Interviewer: A tryptophan, the only one in the target sequence, lies in the binding site of this head-tail connector protein from Erwiniaceae.

The target is: MILKIAAIKQQLRLEEDDTNEDSLLEAIGMAAESRTATLLNRPIYASESERPDGDDVGMVATADLRLAMLMLVSHFYEHRSSVSDFEQTATPMAYEWIVRPYRFIPL

The starting minibinder, of 76 residues, is: SRYEYRRRLQALQNAMLIYYRIWLRSGDIEALEKVMDVVRELLNMPGLSEEMREILEEFLEELEEKKAEAEAEAAQ

Structure prediction before any mutation:
Amino acid sequence: MILKIAAIKQQLRLEEDDTNEDSLLEAIGMAAESRTATLLNRPIYASESERPDGDDVGMVATADLRLAMLMLVSHFYEHRSSVSDFEQTATPMAYEWIVRPYRFIPL
Amino acid sequence: SRYEYRRRLQALQNAMLIYYRIWLRSGDIEALEKVMDVVRELLNMPGLSEEMREILEEFLEELEEKKAEAEAEAAQ
């Protein structure tokens, strides 16, 4: 996972030692990472050492991309029990502005 | 208070996103500098997790590189 649980808790303004929702937060973090990789049409790695040799299409997560994924985590957490999870527009709009330039567009 | 901390954190995060979006859309170096100021303010907040601190510190480095690149291009 690229997003560490302590960063997710900070983003959600949860106490670091509050472990009541750890499984949910990990699932939401994985969902945000998967959604971002799908949108970018490329693998995303936590570090250069994790990027396989020959993966010219994949990228190491930049800090702005990590912040964007954390915004998506906030959106998923806010609407974790609702069908209308994407009715909030401000954060998802900022997310798309940041991630869109990293999209891989094959010829 | 806890409420004041949360409200300030939210306001700084919102300001960071607003100025960063302006920078991405327009290349306005002044907007980039404002993002950097907001990130520095976030880094000064008490109770920042180590993981969030690392992300924000790396973001500041990325912003400094973008600023240097933009200034170099303007000089050409």
């Amino acid at each position: 996972m690229i997003l560490k649980i302590a960063a997710i808790k900070q983003q959600l303004r949860l106490e670091e030692d509050d472990t009541n929702e750890d499984s949910l937060l990990e699932a939401i973090g994985m969902a945000a990472e998967s959604r971002t990789a799908t949108l970018l049409n490329r693998p995303i790695y936590a570090s250069e050492s994790e990027r396989p040799d020959g993966d010219d299409v994949g990228m190491v997560a930049t800090a702005d991309l990590r912040l964007a994924m954390l915004m998506l985590v906030s959106h998923f957490y806010e609407h974790r029990s609702s069908v209308s999870d994407f009715e909030q527009t401000a954060t998802p709009m900022a997310y798309e502005w940041i991630v869109r330039p990293y999209r891989f567009i094959p010829l | 208070s806890r409420y004041e901390y949360r409200r300030r954190l939210q306001a700084l995060q919102n300001a960071m996103l607003i100025y960063y979006r302006i920078w991405l859309r327009s290349g306005d170096i002044e907007a980039l500098e404002k993002v950097m100021d907001v990130v520095r303010e976030l880094l000064n907040m008490p109770g920042l997790s180590e993981e969030m601190r690392e992300i924000l510190e790396e973001f500041l480095e990325e912003l400094e590189e973008k600023k240097a690149e933009a200034e170099a291009e303007a000089a050409q």

How do they meet?

Designer: The binder's first helix lies against that tryptophan, target W97, and reaches across to target R13 and E15. A binder loop touches target Q10, and the third helix covers target A63, D64 and L67. All structures and outcomes here come from calculation, with nothing measured in a laboratory. Each variant is compared with the parent, the best design so far.

Interviewer: What does E to M at position 51, in the third helix, do?

Designer: Computed binding goes down sharply. Binder E51 rests against target K4, A6 and A7, whereas the variant has no reliable pose. An acid may suit the neighbourhood of that lysine better than methionine does.

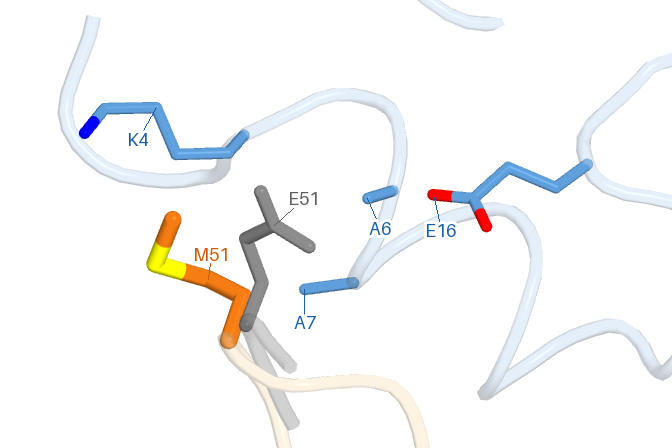
E to M at position 51 near target K4, A6, A7 and E16, with the old side chain gray, the new one orange and target residues blue. Dashes in these pictures mark polar contacts in a single prediction; a bond that most other predictions lack is treated as absent in the text.

Interviewer: And E to F at position 62, further along that helix?

Designer: That is a far poorer predicted binder. Binder E62 touches target T62 and A63 and hydrogen bonds to the backbone of A63 and D64. Phenylalanine cannot make those bonds and only grazes D64. They seem to outweigh the cost of placing two acids close together.

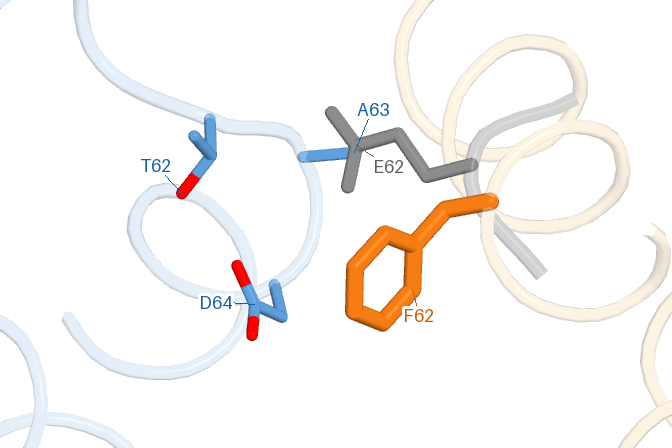
E to F at position 62, with target T62, A63 and D64.

Interviewer: What about R to Q at position 2 with R to Y at position 25, both in the first helix?

Designer: The pair is inferior by the score. Binder R2 has a salt bridge to target E15, which neutral glutamine hardly reaches. Tyrosine lies against target W97, as the arginine does. The lost bridge is a plausible cause, but the edits are not separated.

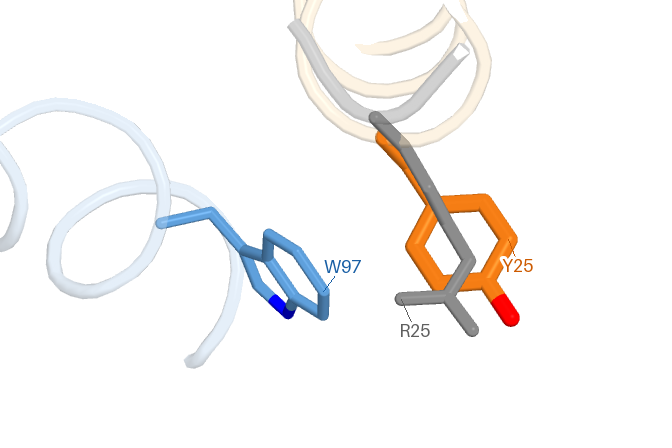
R to Y at position 25, with target W97.

Interviewer: Take L to Y at position 48, in the loop, with E to Y at position 62.

Designer: Together they are predicted to be severely damaging, and no dependable pose emerges. In the parent, binder L48 touches target Q10 and binder E62 bonds to the target backbone. A ring at 62 may again be the trouble, though position 48 could contribute.

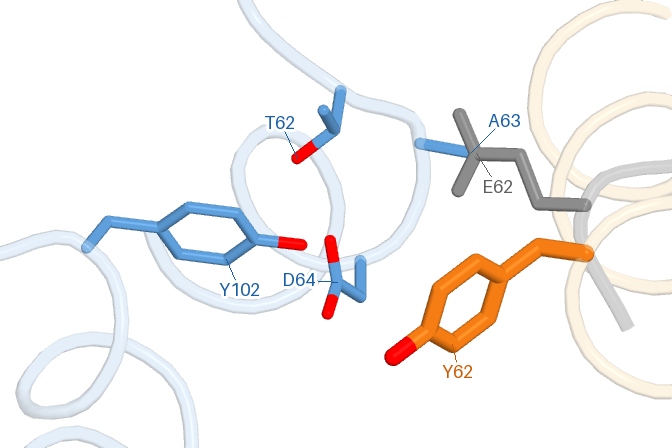
E to Y at position 62, with target T62, A63, D64 and Y102.

Interviewer: How does S to Y at position 49, also in the loop, fare?

Designer: It gives a better predicted binder and becomes the parent. The serine contacts only target Q10, including a hydrogen bond through the backbone. Tyrosine keeps that, adds packing against target K9 and E16, and hydrogen bonds to the backbone of target L14 and E16. Its long ring and polar tip apparently reach a target loop that serine cannot.

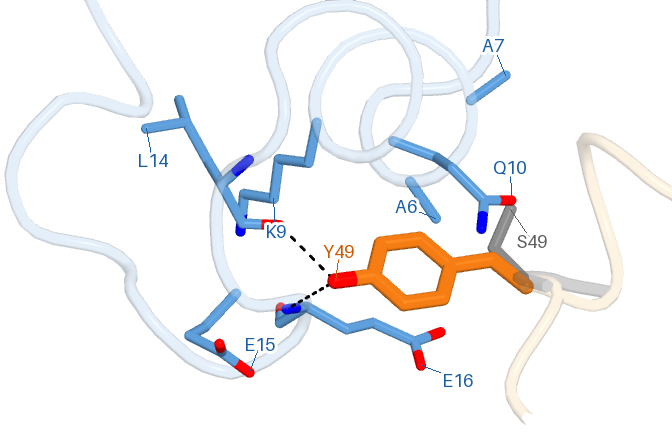
S to Y at position 49, with target A6, A7, K9, Q10, L14, E15 and E16.

Interviewer: On that parent, what of E to M at position 51 with E to H at position 62?

Designer: Computed binding falls steeply. Methionine keeps target K4 and A7 but loses A6, while histidine gives up the backbone bonds and just brushes target D64. Binder F59 loses target A63, although binder R21 gains target A94. Removing the like-charge pairings with target E16 and D64 evidently does not compensate.

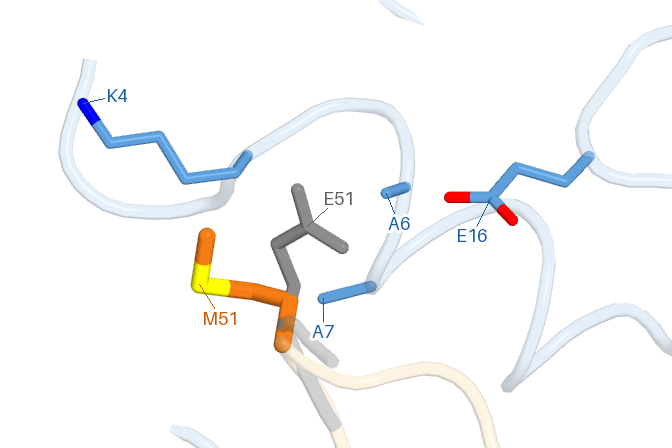
E to M at position 51, with target K4, A6, A7 and E16.

Interviewer: Next is Q to T at position 13, in the first helix, with F to Q at position 59, in the third.

Designer: This variant is far inferior by the score, and its placement is uncertain. In the parent, binder Q13 hydrogen bonds to target Q11, and binder F59 covers target A63, D64 and L67. Polar glutamine probably suits that largely nonpolar patch poorly, but either edit could matter.

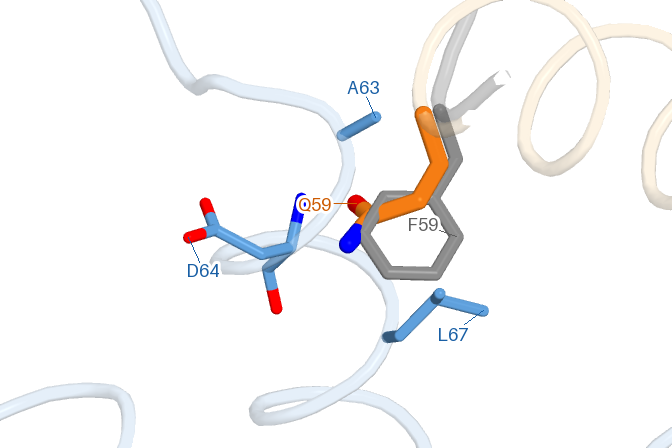
F to Q at position 59, with target A63, D64 and L67.

Interviewer: And E to D at position 51 with F to N at position 59?

Designer: The prediction is again heavily damaging, with no trustworthy pose. Aspartate keeps the charge but shortens the reach toward target K4, A6 and A7. Asparagine removes the ring from target L67. Both polar replacements at 59 accompany large losses, though neither comes alone.

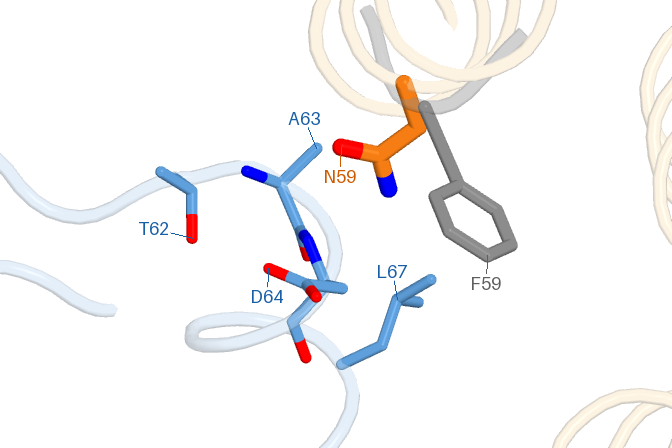
F to N at position 59, laid onto the parent's pose, with target T62, A63, D64 and L67.

Interviewer: What happens with Y to F at position 20, in the first helix?

Designer: Computed binding goes down. The ring still sits against target D64 and I98, but the hydrogen bond to D64 goes with the hydroxyl. Binder M16, R21 and M52 lose target L67, W97 and L70 respectively, while binder L24 gains W97. The hydroxyl may therefore help seat the helix.

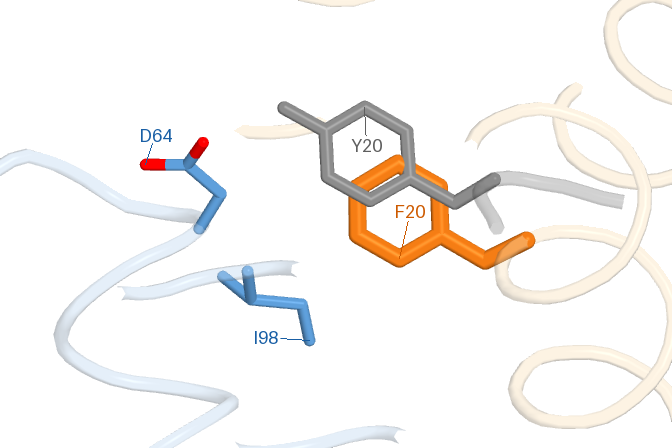
Y to F at position 20, with target D64 and I98.

Interviewer: Consider R to N at position 2 with Q to I at position 13.

Designer: They make a poorer predicted binder. The salt bridge to target E15 and the hydrogen bond to target Q11 disappear, and neither new residue holds a lasting contact. Binder L48, M52 and L56 also lose target Q10, Q11 and L67 respectively. Which edit is responsible remains open.

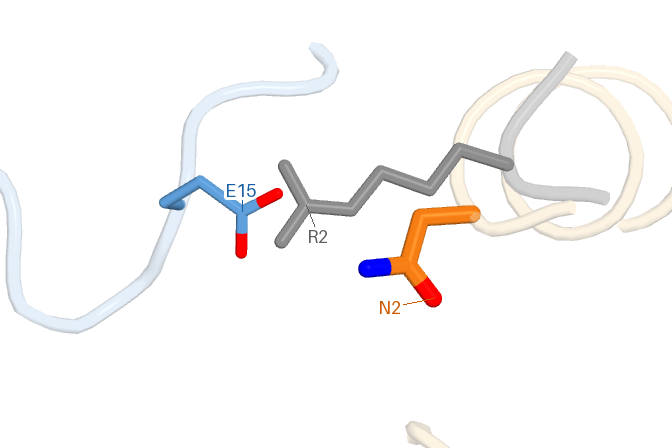
R to N at position 2, with target E15.

Interviewer: What about N to A at position 44, in the second helix?

Designer: It is predicted to be tolerated, with about the same result, so the parent stays. Neither side chain consistently touches the target, which probably explains it. Binder R21 picks up target A94 without evident benefit.

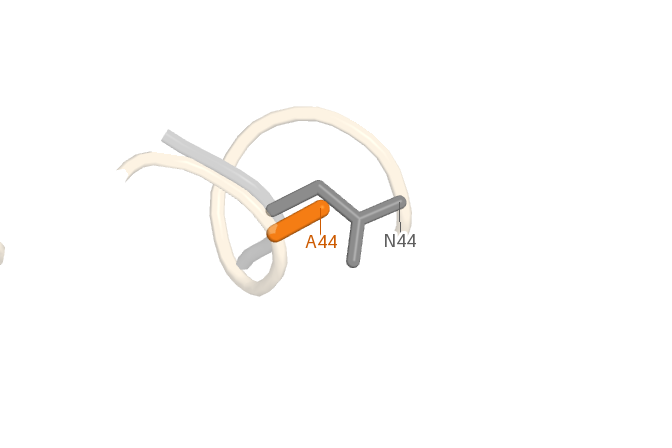
N to A at position 44, with no target residue near enough to draw.

Interviewer: And E to M at position 58, in the third helix?

Designer: Computed binding is essentially unchanged, and the edit is not kept. A salt bridge to target R66 gives way to packing against target T62, A63 and R66. Binder L56 loses target L67, and binder E62 loses its bond to the target D64 backbone. The new packing may offset those losses.

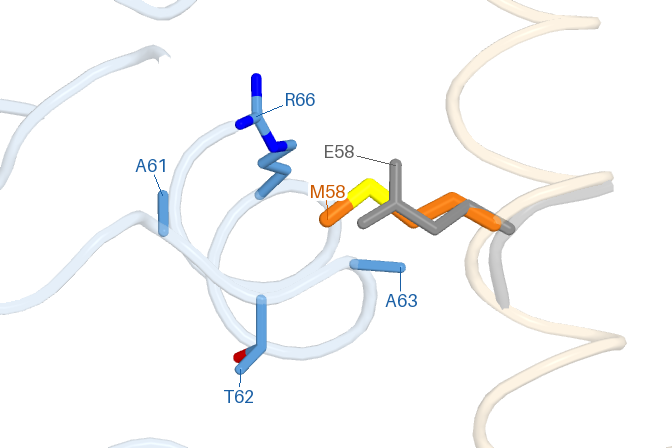
E to M at position 58, with target A61, T62, A63 and R66.

Interviewer: How about R to F at position 6, in the first helix?

Designer: By the score it is level with the parent, which remains. Phenylalanine lies against target R13 as the arginine does, but lacks its salt bridge to target E15. That particular bridge seems dispensable.

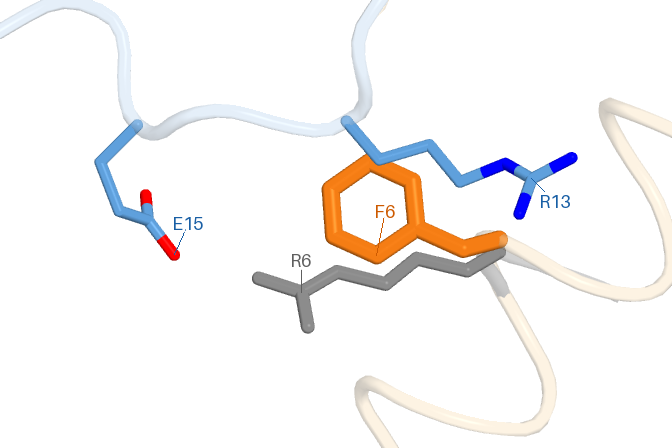
R to F at position 6, with target R13 and E15.

Interviewer: Then R to Q at position 6 with L to Y at position 56, in the third helix?

Designer: The combination is predicted to be advantageous, and both edits enter the parent. Glutamine stays against target R13 without the bridge to E15, and tyrosine takes over leucine's contact with target L67. Elsewhere, binder R2 gains a hydrogen bond to the target R13 backbone, binder L24 reaches target W97, and binder M52 reaches target A7. The fit may be closer overall, but neither edit can be credited alone.

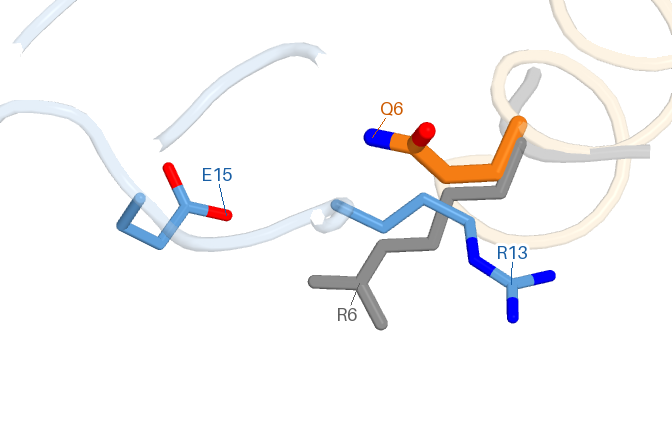
R to Q at position 6, with target R13 and E15.

Interviewer: What does L to F at position 9, in the first helix, bring?

Designer: Computed binding holds about steady, so the parent is retained. Phenylalanine settles against target Q10, which leucine only skims, and binder Q13 gains a hydrogen bond to target Q11. Binder R2 loses its bond to the target R13 backbone, perhaps cancelling the gains.

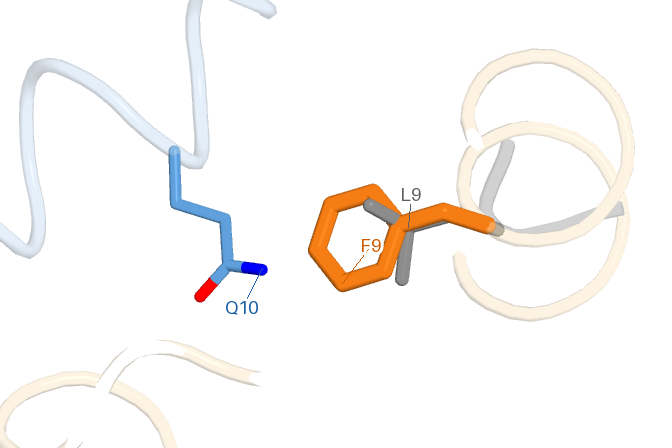
L to F at position 9, with target Q10.

Interviewer: And Q to A at position 10 with R to V at position 21, in the same helix?

Designer: They give a comparable predicted binder and are not carried forward. Alanine gives up binder Q10's hydrogen bond to target R13, and binder R2 loses its backbone bond there too. Valine keeps target W97 and adds A94, so nonpolar contact may balance the polar losses.

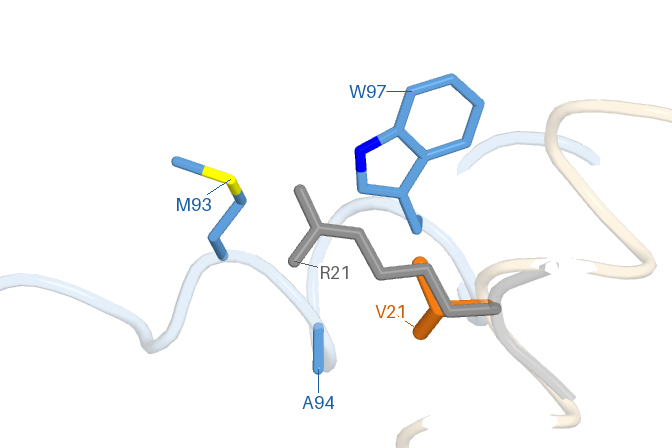
R to V at position 21, with target M93, A94 and W97.

Interviewer: Which design is best overall?

Designer: The one with R to Q at position 6, S to Y at position 49 and L to Y at position 56. It is a far better predicted binder than the start, with a confidently modelled interface.

Its sequence is: SRYEYQRRLQALQNAMLIYYRIWLRSGDIEALEKVMDVVRELLNMPGLYEEMREIYEEFLEELEEKKAEAEAEAAQ

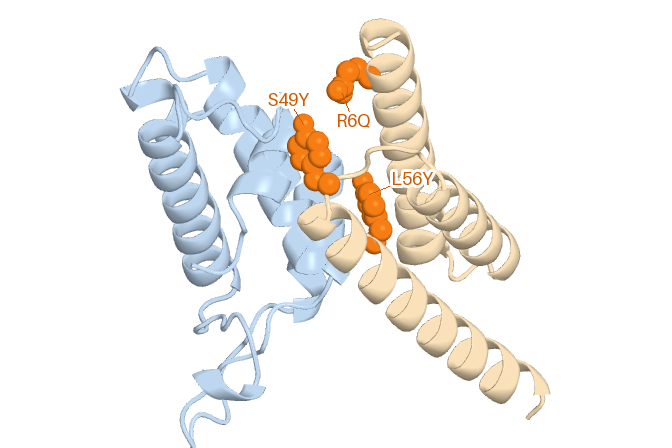
The final complex, with the target pale blue, the binder pale orange and the side chains changed from the start as orange spheres.

Interviewer: What does this target want from a binder?

Designer: The predictions favor nonpolar cover around target L67, supplied by binder M16, I55, Y56 and F59, with polar anchors around it. Those are a tyrosine at binder position 49 reaching the target L14 and E16 backbone, a tyrosine at 20 bonding to target D64, and a glutamate at 62 meeting the target A63 and D64 backbone. They also favor glutamate at 51 beside target K4 and, less certainly, arginine at 2 beside target E15. Glutamine at 6 and tyrosine at 56 are supported as a pair, while binder positions 9, 44 and 58 have some latitude.

The predictions argue against rings at 62, methionine at 51, losing the hydroxyl at 20 and, on evidence from paired edits, polar residues at 59. They also suggest caution before removing an acid merely because another acid is near, since it may be making bonds worth more than the repulsion.